Mutating a nanobody against acylphosphatase

The target was acylphosphatase from Pseudomonadota: MSRVTLHLVIHGRVQGVFFRESMRQQAVQLNIHGWTQNRDDGTVEAVIQGSAESVSKLLEWAQHGPPLAKVTRIDQDAASGDWLTFEIRPSSA

The starting nanobody, numbered sequentially along the chain, was: QLQLVESGGGLVQAGGSMRLSCAASRNPSNVAYSWHRQAPGKQRELVAKIRDDEIYYADSVKGRFTISRDNTKNTVYLQMNSLKVEDTAVYYCAADVIRLNTDYWGQGTQVTVSS

The predicted pose of the binder on its target:
Amino acid sequence: MSRVTLHLVIHGRVQGVFFRESMRQQAVQLNIHGWTQNRDDGTVEAVIQGSAESVSKLLEWAQHGPPLAKVTRIDQDAASGDWLTFEIRPSSA
Amino acid sequence: QLQLVESGGGLVQAGGSMRLSCAASRNPSNVAYSWHRQAPGKQRELVAKIRDDEIYYADSVKGRFTISRDNTKNTVYLQMNSLKVEDTAVYYCAADVIRLNTDYWGQGTQVTVSS
């Protein structure tokens, strides 16, 4: 089965709503690997890697995010790499 | 660093009430506070979340639990009514602050509901 890797930049009211922790929980349930972090510009950035079906499901969830999130746009691009877990990264300060 | 300390847990009879408190060491802007719980052998689940005036409740607690915030005391509350044995868990307070990648979690407080 081919593995899909996407890079996401998620816009809106997406920080301060437990977006990253909620994404990690979704990723674990779907056996998706990668990472997520808050960016200084107020967006949430992520890399998600897994089966095409699982990545599609996580992306569908991300269109709405966790409760109290307000997602306005997701920029996505194909990406590469190899991840063994899904983790929340430190801020790029 | 933001520190969160839960209190108010304990043993209660089914049908009873209990209020949990979460004292925050600071009052950051643009923060969500939440209560989560974890029963033995289960995944930690979101119970309630508050950000500004917006509130969310998990379906399993709607109508029985109320989250609230007292900004003058930097304290978040969870009022739990009509308690069921299924509500038995360790309850954690958490905070997600804008531009930080570290979620803040309390140590947890045990709630045990006996039949």
């Amino acid at each position: 089965m081919s593995r899909v890797t996407l890079h996401l930049v998620i816009h809106g009211r997406v920080q301060g709503v437990f977006f990253r922790e909620s994404m990690r929980q979704q990723a674990v349930q779907l056996n998706i690997h990668g990472w997520t972090q808050n960016r200084d510009d107020g967006t949430v950035e992520a890399v998600i890697q897994g089966s095409a079906e699982s990545v599609s499901k996580l992306l569908e969830w991300a269109q709405h995010g966790p409760p109290l999130a307000k997602v306005t746009r997701i920029d996505q691009d194909a990406a590469s790499g190899d991840w063994l877990t899904f983790e929340i990264r430190p801020s790029s300060a | 660093q933001l520190q969160l300390v839960e209190s108010g847990g304990g043993l209660v009879q089914a049908g009873g009430s209990m209020r949990l408190s979460c004292a925050a060491s600071r009052n950051p802007s643009n923060v969500a506070y939440s209560w989560h719980r974890q029963a033995p052998g289960k995944q930690r689940e979101l119970v309630a979340k508050i950000r500004d005036d917006e509130i969310y409740y998990a379906d399993s607690v709607k109508g029985r639990f109320t989250i609230s915030r007292d900004n003058t005391k930097n304290t978040v509350y969870l009022q739990m009514n009509s308690l069921k044995v299924e509500d038995t868990a360790v309850y954690y307070c958490a905070a997600d602050v804008i531009r930080l990648n570290t979620d803040y979690w309390g140590q947890g407080t045990q709630v045990t509901v006996s039949s």

All structures and binding effects here were computed, not measured, and may be mistaken.

1. With Y to V at position 56 and A to M at position 95 introduced, predicted affinity fell. In CDR2, Y56 had rested against target P67 and L68, while A95 in CDR3 only grazed target F18. The variant could not be placed reliably on the target, so either the lost ring or the added bulk may have been responsible. The starting nanobody remained the current lead.

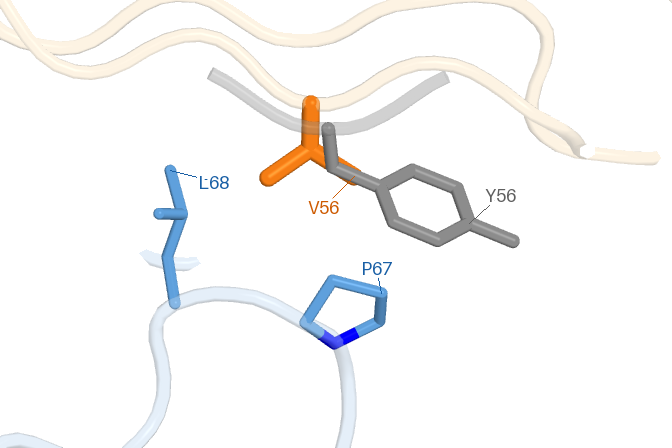
Y to V at position 56 near target P67 and L68, with the old side chain gray, the new one orange and target residues blue. Only one of the repeated predictions is pictured each time, with dashes for its possible hydrogen bonds; the text follows the consensus of the predictions, so the two can differ.

2. L to E at position 100 had the advantage over the current lead in predicted binding, and was carried forward. Leucine and glutamate alike hydrogen-bonded to target R20 and N38 through the CDR3 backbone, and neighboring N101 lost a hydrogen bond to target S91. These contacts did not explain the gain.

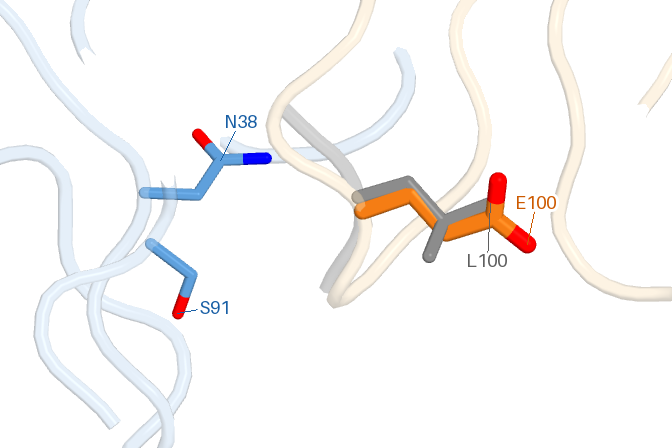
L to E at position 100, with target N38 and S91.

3. Mutating A to R at position 32 and S to M at position 34 sharply reduced predicted affinity. These small CDR1 residues had sat against target F18, and no dependable binding pose emerged once they were replaced. The longer side chains probably left too little room for its ring, and the pair was dropped.

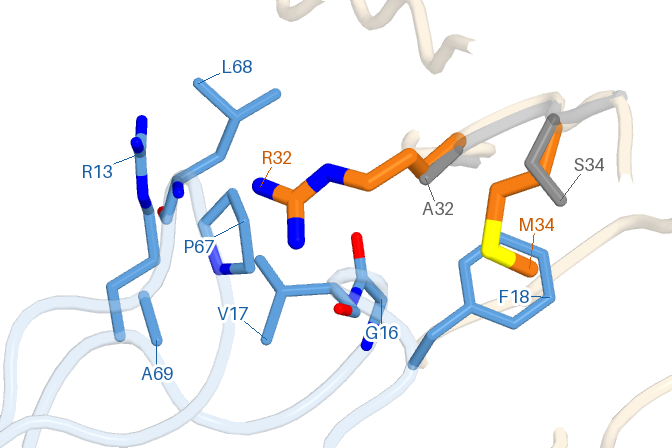
A to R at position 32 and S to M at position 34, overlaid on the earlier pose near target V17, F18 and L68.

4. After D to R at position 103, the binder was expected to hold the target far more loosely than the current lead did. D103 in CDR3 had formed a salt bridge with target R20, despite lying near target E21. Arginine might have suited E21, but no reliable complex was obtained, suggesting that pairing with R20 mattered more or that the longer side chain did not fit.

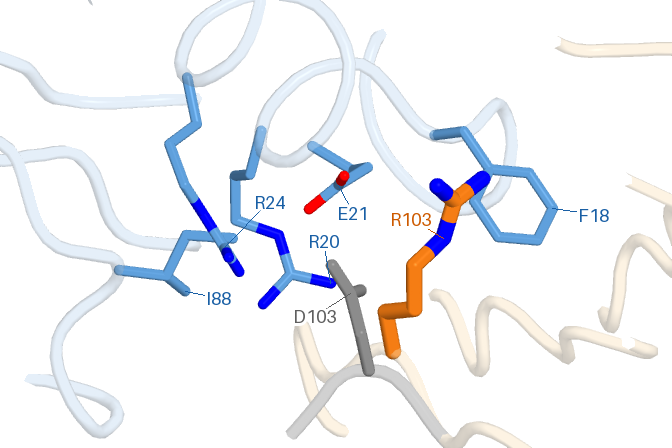
D to R at position 103, overlaid on the earlier pose near target F18, R20 and E21.

5. V to I at position 97 was predicted to leave binding about unchanged. Either CDR3 side chain only brushed target N38, so the extra carbon presumably had little to do. Framework R44 gained a backbone hydrogen bond to target Q25 without evident benefit, and valine stayed.

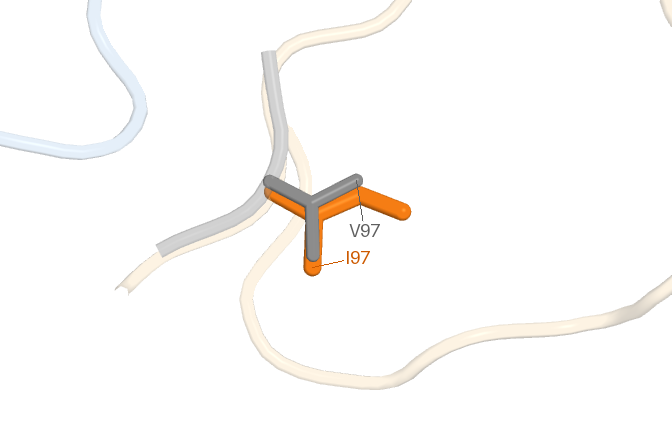
V to I at position 97, with no target residue close enough to draw.

6. Next came N to S at position 101 with T to F at position 102, and modelled affinity rose above that of the current lead. N101 had lain against target Q37, N38 and R89 through S91. Serine covered less surface, but kept the backbone hydrogen bond to target R20 and the contact with P90, and added hydrogen bonding to S91. T102 had hardly reached target R20, whereas phenylalanine settled against target I88, R89 and P90, a plausible seat for a nonpolar ring. Binder D96 and E100 also gained hydrogen bonds to target G16 and S91, respectively. Both mutations were kept, though neither could be credited alone.

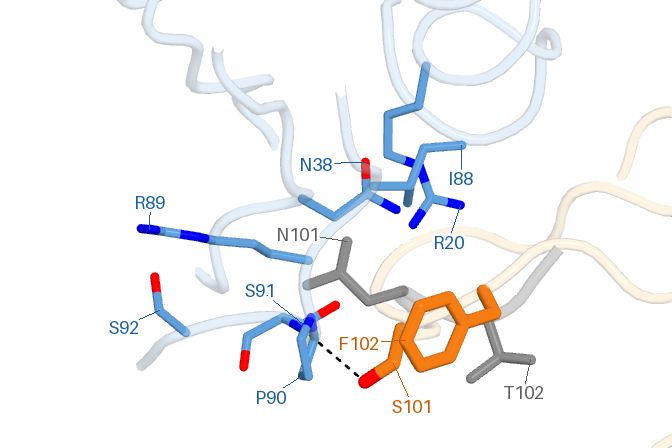
N to S at position 101 and T to F at position 102, with target R20, N38 and I88 through S92.

7. With E to S at position 54 and R to W at position 99 introduced, computed affinity fell steeply. E54 in CDR2 had formed salt bridges with target R13 and K70, while R99 in CDR3 had hydrogen-bonded to target Q15 and D40. The design had no trustworthy pose and was set aside. Lost charge pairing and the bulk of tryptophan were both possible causes.

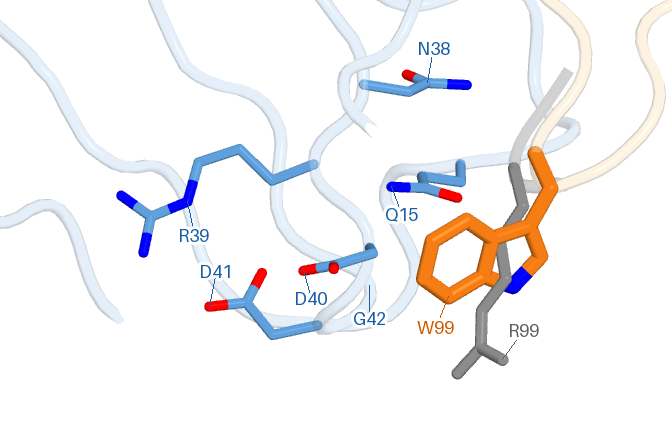
R to W at position 99, with target Q15 and N38 through G42.

8. I to F at position 55 plus F to Y at position 102 roughly tied with the current lead in predicted binding. Position 55 scarcely met target L68 with either side chain. Y102 kept the contact with target P90 but not those with I88 and R89, hinting at some latitude in how this ring sat. Neither mutation was retained.

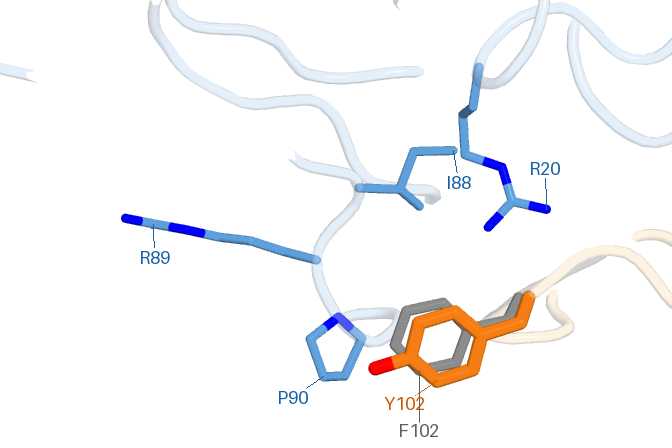
F to Y at position 102, with target R20, I88, R89 and P90.

9. The D to Y mutation at position 96 greatly reduced predicted affinity. This CDR3 aspartate had hydrogen-bonded to the backbone of target G16, V17 and F18 while forming a salt bridge with R20. A compact carboxylate suits a loop lined with backbone NH groups beside an arginine. A large neutral ring probably could not substitute, and no convincing pose was found.

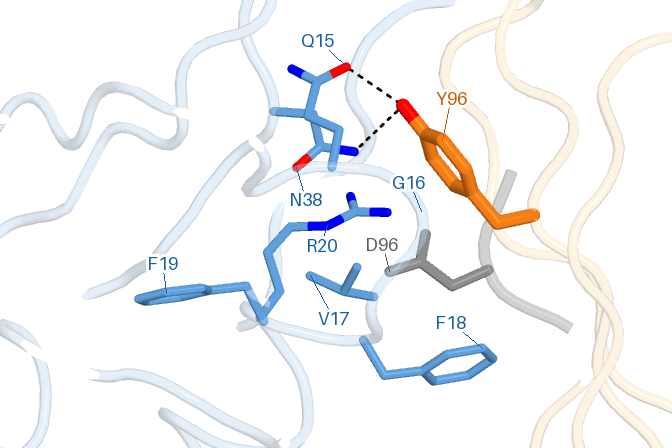
D to Y at position 96, with target Q15 through R20 and N38.

10. After A to Q at position 32 and R to W at position 51, the modelled grip on the target was much looser than that of the current lead. A32 had touched target F18, and R51 in CDR2 had leaned on target R13 and V17 while hydrogen-bonding to the backbone of Q15 and G16. The variant's placement was uncertain, but crowding at position 32 or loss of the arginine's bonds could have explained the drop.

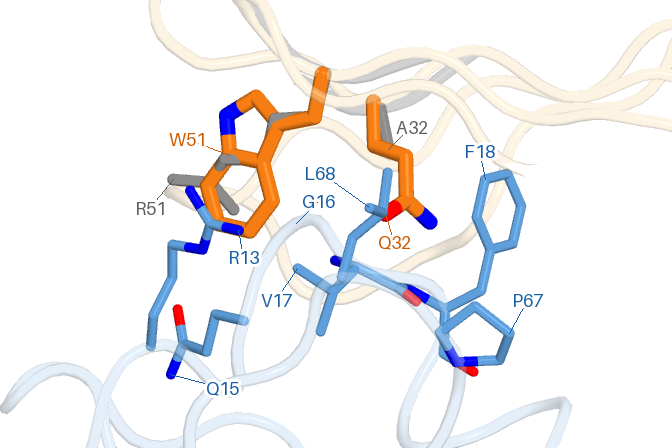
R to W at position 51 and A to Q at position 32, overlaid on the earlier pose near target R13 and Q15 through F18.

11. E to L at position 54 was predicted to weaken binding. Leucine preserved the contact with target L68 but gave up the salt bridges to R13 and K70, and framework R44 lost its own to target E21. New contacts from binder R51 to target G16 and binder R99 to target D40 apparently did not compensate. Nonpolar contact alone seemed insufficient here, and E54 stayed.

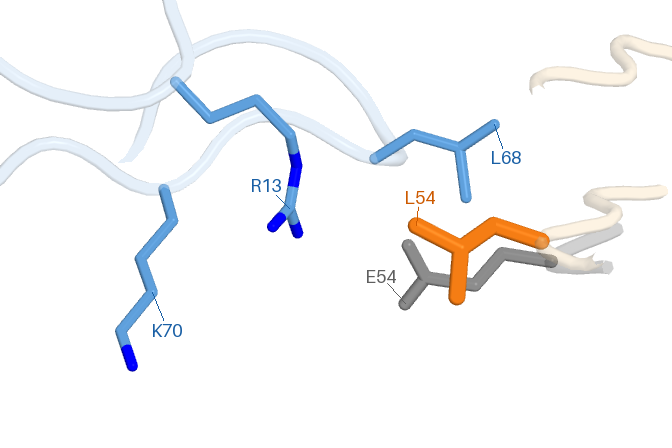
E to L at position 54, with target R13, L68 and K70.

12. Then came E to Q at position 54, which left predicted affinity far below that of the current lead. Glutamine still touched target L68 and hydrogen-bonded to R13, but the salt bridges were gone. Since it has nearly the shape of glutamate, this pointed to the negative charge as the useful feature. The contacts did not show why the loss was larger than with leucine.

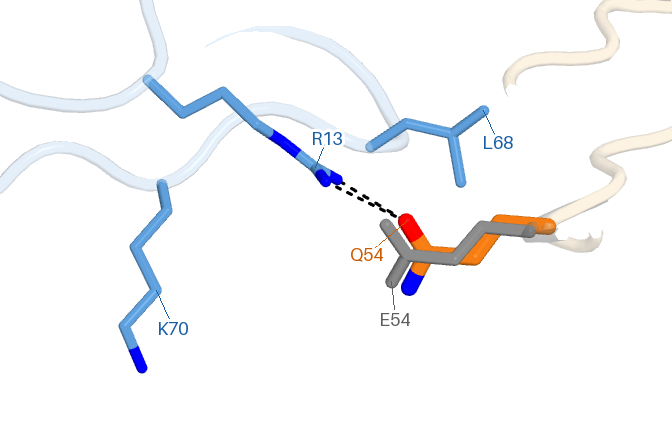
E to Q at position 54, with target R13, L68 and K70.

13. With E to G at position 54 and D to Y at position 103 introduced, expected affinity dropped heavily. The design removed the acids that had paired with target R13 and K70 and with target R20, and it yielded no credible complex. That fitted the earlier single mutations at these positions, although their shares of the loss could not be separated.

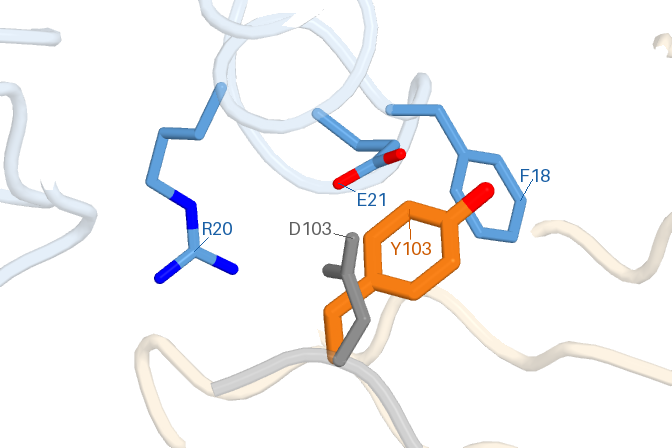
D to Y at position 103, overlaid on the earlier pose near target F18, R20 and E21.

14. R to G at position 51 plus D to E at position 96 lost to the current lead by a wide margin in predicted binding. Both original side chains had hydrogen-bonded to the target backbone within the Q15 to F18 loop. Glycine has no side chain to offer, and glutamate, though still acidic, may have been too long. With no settled pose, neither could be singled out.

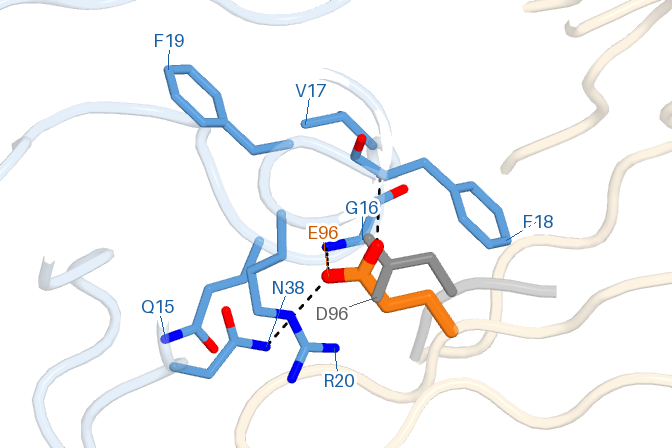
D to E at position 96, with target Q15 through R20 and N38.

15. Mutating E to K at position 54 and Y to L at position 56 strongly reduced computed affinity. Lysine would have brought a positive charge toward target R13 and K70, while leucine replaced the ring that had covered target P67 and L68. Repulsion and poorer packing were reasonable guesses, but there was no reliable structure to check them against.

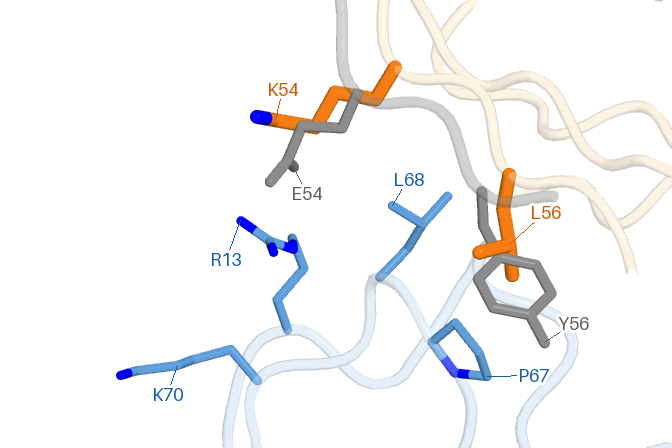
E to K at position 54 and Y to L at position 56, with target R13, P67, L68 and K70.

16. After S to I at position 34 and I to D at position 55, the binder was predicted to hold on far more weakly than the current lead. S34 had sat against target F18, whereas I55 only skimmed target L68. The new binding geometry was unresolved. Crowding of F18 would have fitted design 3, though aspartate might also have disturbed CDR2.

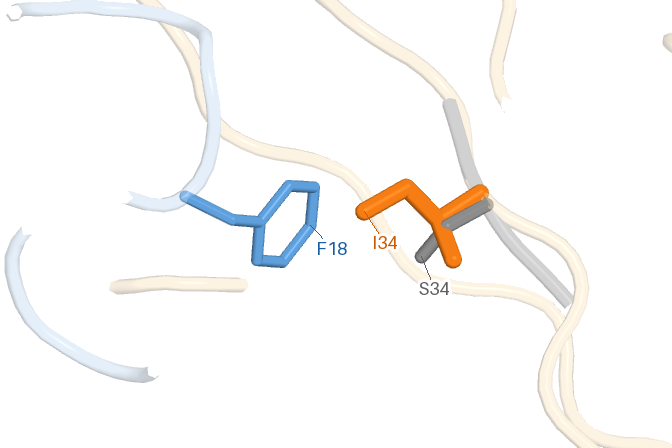
S to I at position 34, with target F18.

17. K to V at position 49 with R to G at position 99 was predicted to strengthen binding greatly, and this design became the current lead. In CDR2, valine kept lysine's contacts with target F18 and L68 but not its hydrogen bonds to the backbone of V17 and P67. G99 made no lasting contact where arginine had bonded to target Q15 and D40. Binder I98 gained contact with target G16, while binder E100 and S101 lost some backbone hydrogen bonding. Avoiding a buried charge beside nonpolar residues may have outweighed these losses, but the contacts alone did not explain the gain, and neither mutation was tested separately.

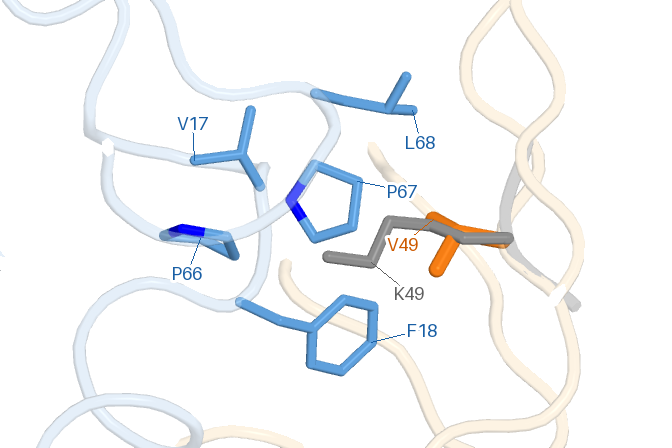
K to V at position 49, with target V17, F18, P67 and L68.

18. For I to V at position 98, predicted affinity was higher than that of the current lead, and the mutation was kept. Valine stayed against target Q15 but no longer touched G16. Backbone hydrogen bonds returned from binder G99 to target Q15 and from binder E100 to target R20 and N38, so the smaller side chain may have let CDR3 seat better.

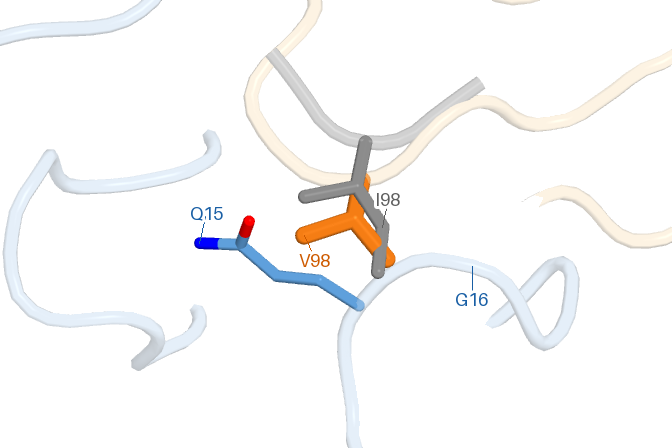
I to V at position 98, with target Q15 and G16.

Design 18 was the best overall, with far stronger predicted binding than the start. It carried the new residues V49, V98, G99, E100, S101 and F102: QLQLVESGGGLVQAGGSMRLSCAASRNPSNVAYSWHRQAPGKQRELVAVIRDDEIYYADSVKGRFTISRDNTKNTVYLQMNSLKVEDTAVYYCAADVVGESFDYWGQGTQVTVSS

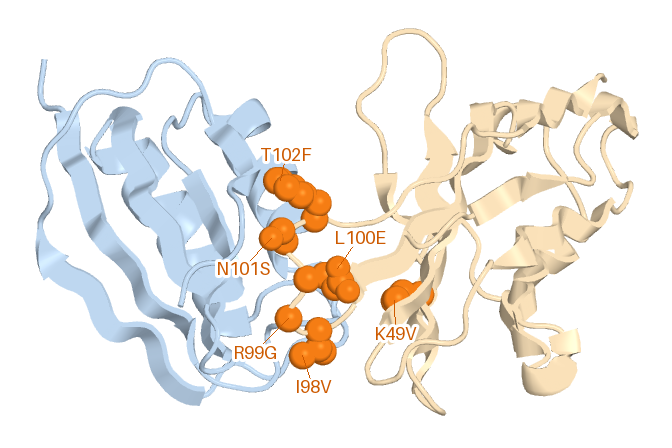
The final complex, with the target pale blue, the binder pale orange and side chains that differ from the start as orange spheres.

The predictions favored a binder that surrounded target F18 with small residues at positions 32, 34 and 94 and a nonpolar valine at 49, with Y56 against nearby target P67. They favored D96 and R51 for hydrogen bonding to the backbone of the target's Q15 to F18 loop, and acids facing its arginines: E54 toward target R13, and D96 and D103 toward target R20. In CDR3, the preferred combination was compact residues at 98, 99 and 101, glutamate at 100 and an aromatic ring at 102 against target P90. The changes to avoid were removing or reversing the charge at 54, 96 or 103 and, on the weaker evidence of paired mutations, enlarging 32 or 34 or replacing R51 or Y56.